The starting design was a 69-residue minibinder of three helices, modelled against a largely helical patch on an SCP2 domain-containing protein from Actinomycetes.

Target sequence: MASLEQCRAAAEQLAARLRGDPATDKEPPDPDLIAAARVDRTLSCRLTDLGGFLSARLRDGALENITARAGEPPNPRADIRLAMTGDDLLRLADGSLALAAAMASGRVRVNASFKDLLRLRTLL

Starting binder sequence: SEDVEDFLEFLREMARAAKGNLELVENLLVELLPNSADKIDDEDDERMFAAAKKFLREIRRRRAEEEAQ

Co-folded model of the target and the binder:
Amino acid sequence: MASLEQCRAAAEQLAARLRGDPATDKEPPDPDLIAAARVDRTLSCRLTDLGGFLSARLRDGALENITARAGEPPNPRADIRLAMTGDDLLRLADGSLALAAAMASGRVRVNASFKDLLRLRTLL
Amino acid sequence: SEDVEDFLEFLREMARAAKGNLELVENLLVELLPNSADKIDDEDDERMFAAAKKFLREIRRRRAEEEAQ
């Protein structure tokens, strides 16, 4: 069972991949990934089994201000709102669960525009 | 455009993952449509929204055929 800190760390790993962090020893970021991040969006993710949430901002090619807190998200009108278990967040972050499959099985709930949904798919 | 085609492929992927559960696909689309209606800024948004509505009509048509059998 995932912890709130594990979920926060997974989100930080996604942010690092978007930045092209040298610690990953990877090529420069995929142009499609860069283009997908060239927006300004607030995000929240309820972690339904943990009684907590993640918040972040996707802005200017970066995933910023990642926070993890107990309780409910203070901004109920984030541009991109997600709900899932902590374990499923980890599976999305490591690529073992595809977003389309997660939505189709009811494991992940997403409230976002169609363009933002495509951005999520590209980022994950 | 590429965004519209990417979106259609995402919808097909969802439908495949739903394993023929057309009600699930319809319900997901119905939940998502209002979120995009408020954010139509350009021609690609309009095309995507139209494509989603067309896809939803096709899902509803297929469900009606299955229920009639």

From the binder's first helix, Phe7 touched target Phe114 and Leu118, while Phe10 lay among target Leu99, Ala100, Met103, Leu117 and Arg121. The other helices brought Leu32, Leu33, Ser36, Met48 and Ala52 around target Phe114. Binder Glu13 formed a salt bridge with target Arg121, Glu31 with target Arg109, and Asp42 and Asp45 with target Lys115.

All structures and outcomes here were computed, and none was tested by experiment. Each design made one change to the reference, meaning the best design up to that point.

F7E ranked far lower than the starting design. Binder Phe7 had rested against target Phe114 and Leu118, but with glutamate there the binder could not be placed reliably. Burying a carboxylate among nonpolar side chains was the likely cost.

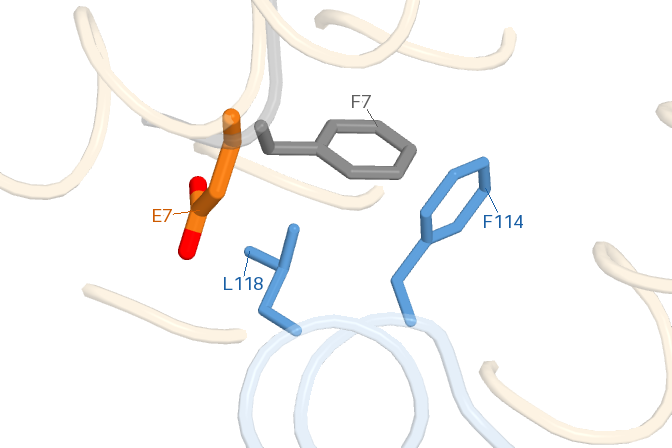
F7E beside target Phe114 and Leu118, with the old side chain in gray, the new one in orange and target residues in blue. Each close-up shows one of several predicted models, with close polar atoms joined by dashes; only those that persist from model to model count as bonds in the text.

F7W was predicted to be neutral and was not kept. Tryptophan retained the contacts with target Phe114 and Leu118 and reached Leu117 as well, while binder Lys39 lost its salt bridge to target Asp116. A larger nonpolar ring apparently fitted without any net advantage.

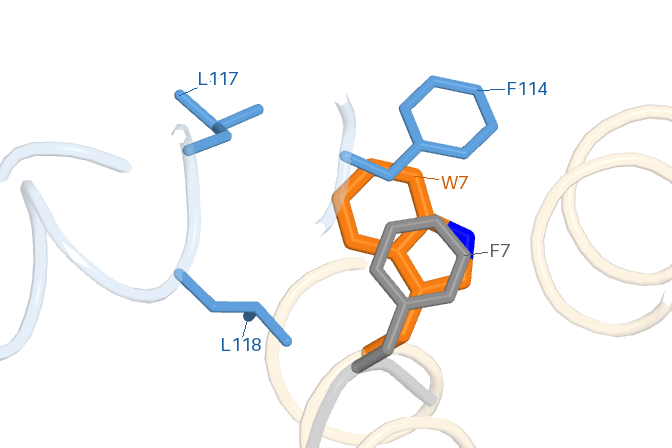
F7W with target Phe114, Leu117 and Leu118.

A18I gave a much poorer predicted binder. Binder Ala18 had only grazed target Ala104, and isoleucine made no lasting contact with the target. So small a difference did not explain the drop, although the bulky, branched side chain may have disturbed the binder's own packing.

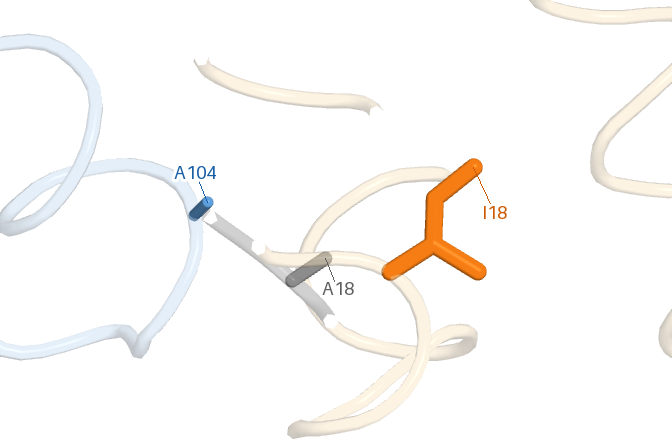
A18I near target Ala104.

S36D was predicted to be deleterious. Ser36, in the binder's second helix, had lain against target Ser113 and Phe114 and hydrogen-bonded to the latter's backbone. Aspartate held none of these contacts, and binder Asn35 no longer packed against target Ala112. The spot probably sat too close to the target for a charged group that needs to stay hydrated.

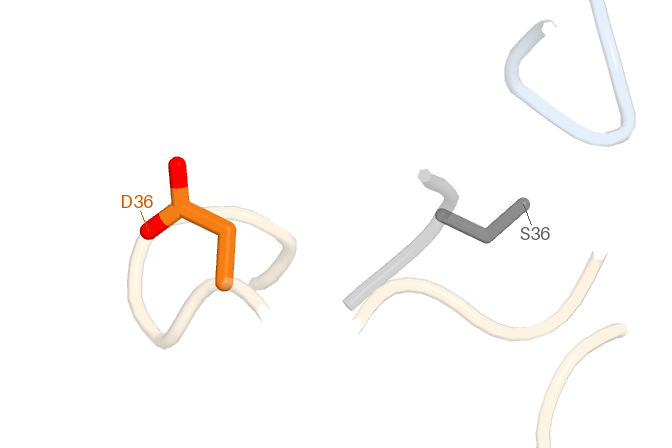
S36D, with the old binder laid onto the new pose and no target residue close enough to draw.

F7L ranked higher and became the reference. Leucine stayed on target Phe114 but gave up Leu118, and binder Leu32 gained a contact with target Met103. Binder Lys39 lost both its salt bridge to target Asp116 and its unfavorable proximity to target Arg41. A smaller side chain that was still hydrophobic may have let the helices settle more comfortably on the target.

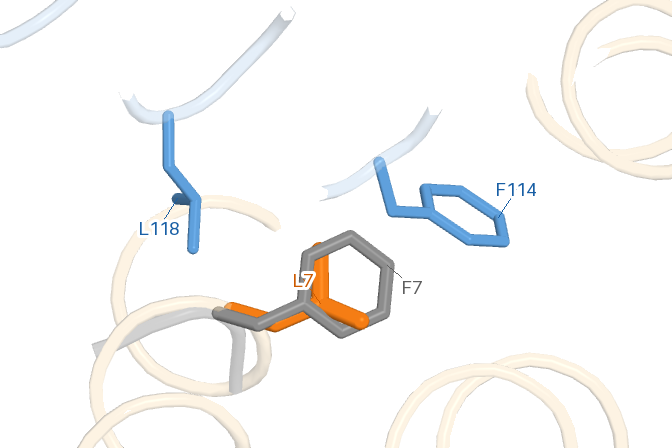
F7L with target Phe114 and Leu118.

L32A, made on the reference carrying Leu7, ranked lower. Binder Leu32 had spanned target Met103 and Phe114 from the second helix, whereas alanine reached only Phe114. Shortening the side chain presumably left a gap in the nonpolar interface, and leucine was retained.

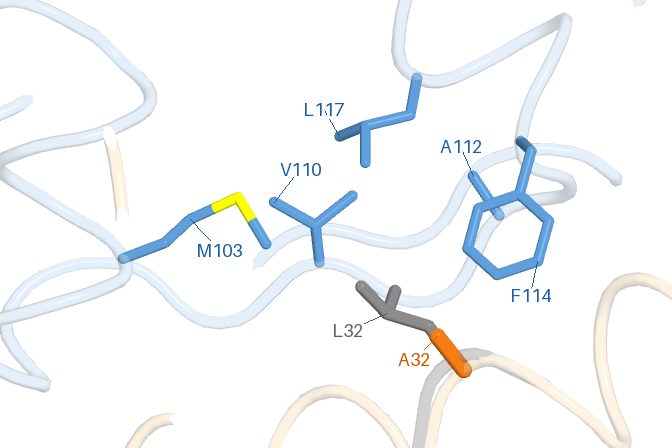
L32A among target Met103, Val110, Ala112, Phe114 and Leu117.

D6R left the ranking about where it was. In the binder's first helix, arginine leaned on target Leu118 as aspartate had and added a salt bridge to target Asp32, while binder Asp44 came against target Lys115. Exposed ion pairs compete with water, which could be why the new one brought no gain. The change was dropped.

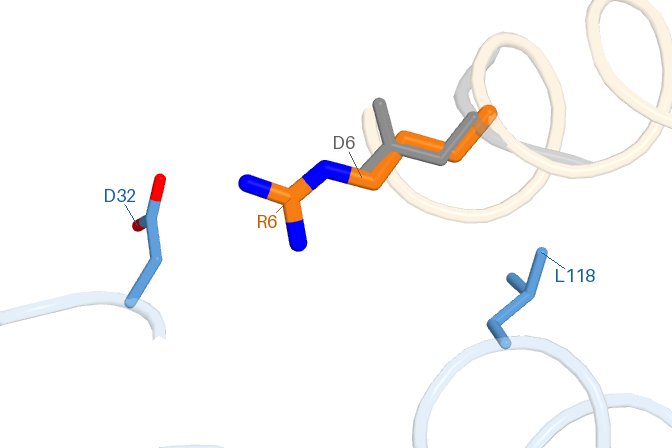
D6R with target Asp32 and Leu118.

The E5R design ranked level with the reference, which stayed in place. Neither glutamate nor arginine at this first-helix position engaged the target consistently, so the charge reversal seemed to fall outside the interface.

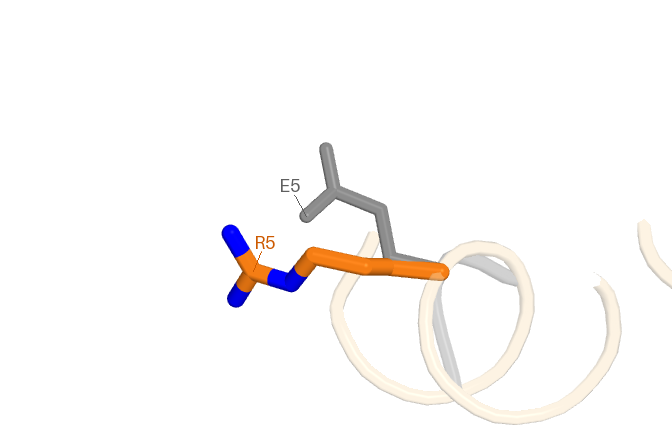
E5R, with no target residue near enough to be shown.

A52H was predicted to be strongly deleterious. Histidine in the binder's third helix still touched target Phe114, but binder Leu32 and Leu33 both lost their hold on that ring. New contacts from Leu32 to target Leu117 and from binder Asn35 to the backbone of target Ala112 did not compensate. The larger side chain probably crowded the space that alanine had left for the target's ring.

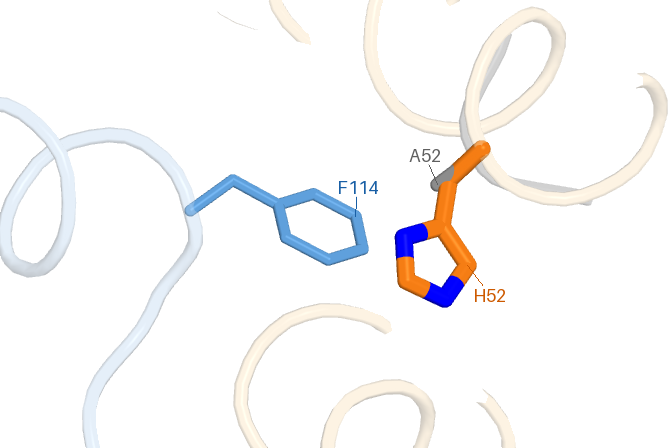
A52H next to target Phe114.

With E9Q, the ranking was essentially unchanged and the reference stood. Binder Glu9 had only brushed target Arg121, and glutamine made no persistent contact. Binder Ser36 also stopped packing against target Ser113. The charge at this peripheral position appeared to contribute little.

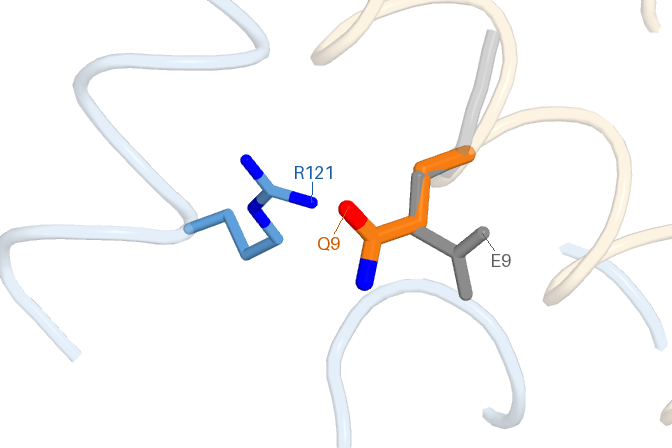
E9Q near target Arg121.

S36A produced a better predicted binder and was carried forward alongside F7L. Alanine remained against target Phe114, giving up serine's backbone hydrogen bond and its contact with target Ser113. Binder Lys39 traded a hydrogen bond to the backbone of target Asp79 for one to target Asn111 and settled against target Ala112, although this brought it near the like charge of target Arg81. Binder Leu32 lost touch with Phe114. Taken with S36D, this suggested that a small, nonpolar, helix-favoring residue mattered more here than the hydrogen bond.

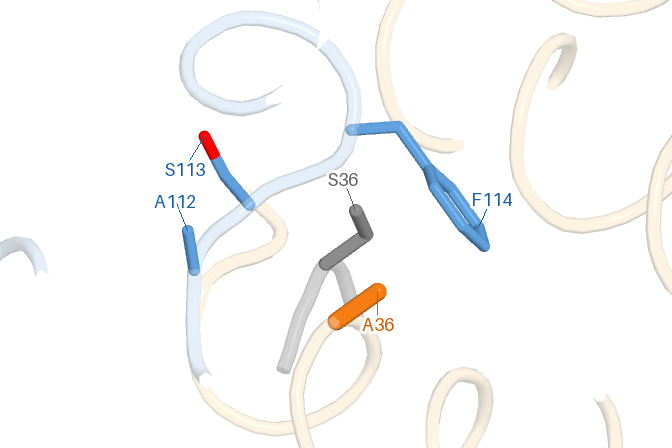
S36A with target Ala112, Ser113 and Phe114.

D6R, repeated on the new reference, was predicted to be neutral and was not adopted. Arginine again replaced aspartate against target Leu118, this time without a salt bridge. In both backgrounds, the position seemed indifferent to the sign of its charge.

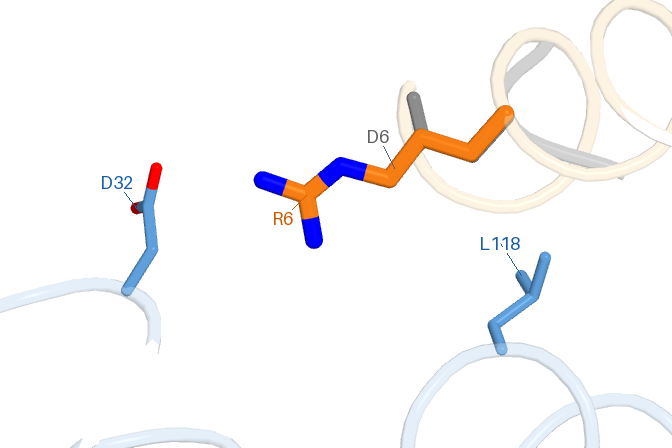
D6R alongside target Asp32 and Leu118.

The F10N design ranked far below the reference. Binder Phe10 had been nestled among target Leu99, Ala100, Met103, Leu117, Leu118 and Arg121, and with asparagine no dependable arrangement of the complex emerged. A short polar amide probably could not fill this mostly hydrophobic hollow, which pointed to the ring as an anchor.

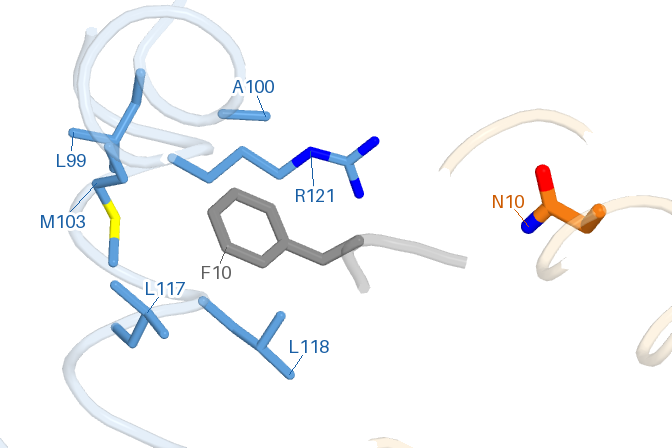
F10N, with the variant laid onto the earlier design's pose, among target Leu99, Ala100, Met103, Leu117, Leu118 and Arg121.

F49Y made no appreciable difference to the ranking and was set aside. Both rings only skimmed target Phe114 from the binder's third helix, and the added hydroxyl evidently found no partner on the target.

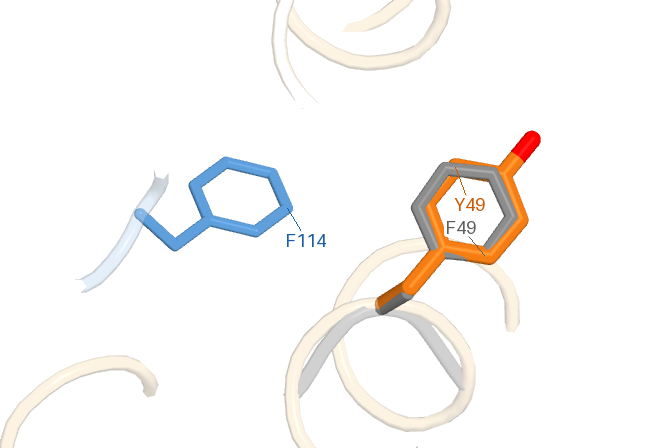
F49Y near target Phe114.

D45N yielded a poorer predicted binder. Asp45, in the binder's third helix, had formed a salt bridge with target Lys115. Asparagine still lay against the lysine and hydrogen-bonded to its backbone, but the ion pair was gone. Because the two side chains are close in size and shape, the missing charge was the likeliest cause.

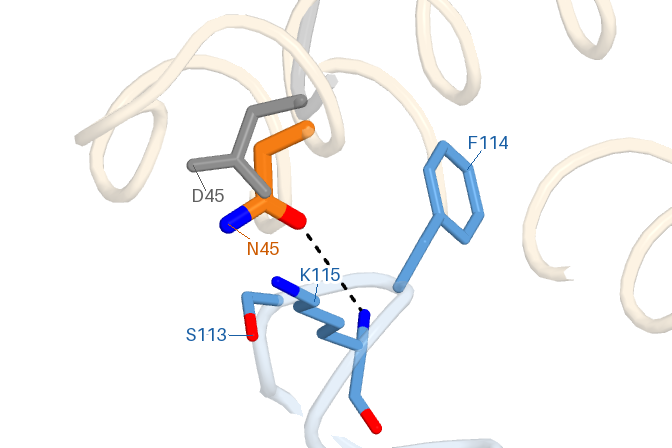
D45N with target Ser113, Phe114 and Lys115.

M48A ranked lower than the reference. Binder Met48 had stretched across target Phe114, Lys115 and Leu118, whereas alanine scarcely reached Phe114. Binder Asp44 also lost its salt bridge to Lys115, and a renewed contact between binder Leu32 and Phe114 did not make up the difference. The long, flexible methionine probably filled space beside the target helix and helped position the lysine.

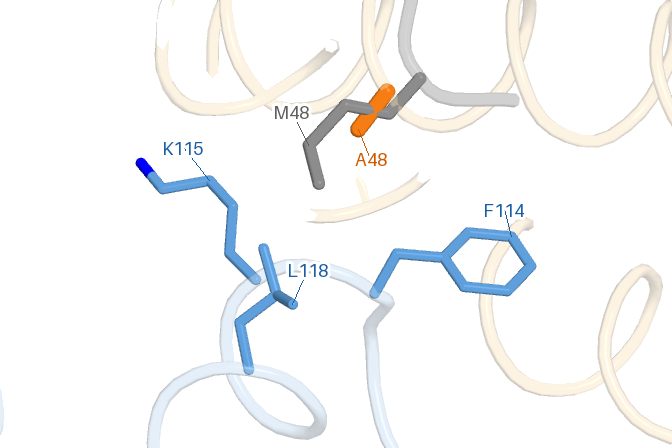
M48A with target Phe114, Lys115 and Leu118.

The best design overall carried F7L and S36A. It ranked far higher than the starting design, and its interface was predicted with confidence.

Final binder sequence: SEDVEDLLEFLREMARAAKGNLELVENLLVELLPNAADKIDDEDDERMFAAAKKFLREIRRRRAEEEAQ

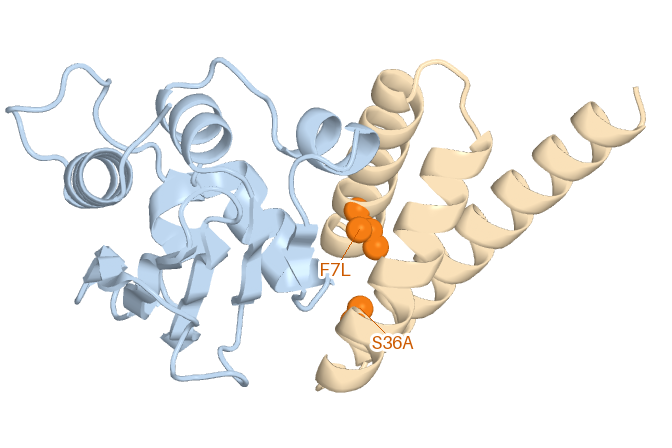
The final complex, with the target in pale blue, the binder in pale orange and the side chains changed by F7L and S36A as orange spheres.

Overall, the predictions favored a binder that set Phe10 into the hollow lined by target Leu99, Met103 and Leu117 and surrounded target Phe114 with nonpolar side chains of suitable size. Leucine did better than either aromatic residue at binder position 7, and alanine was preferred at the close approaches, positions 36 and 52. Binder Leu32 and Met48 appeared to need their length to reach target Met103 and the stretch from Phe114 to Leu118, respectively. A negative charge was favored at binder position 45, facing target Lys115, while the changes tried at positions 5, 6, 9 and 49 mattered little. The predictions argued against an acidic residue at 7 or 36, a small polar one at 10, added bulk at 18 or 52, and trimming 32 or 48 to alanine.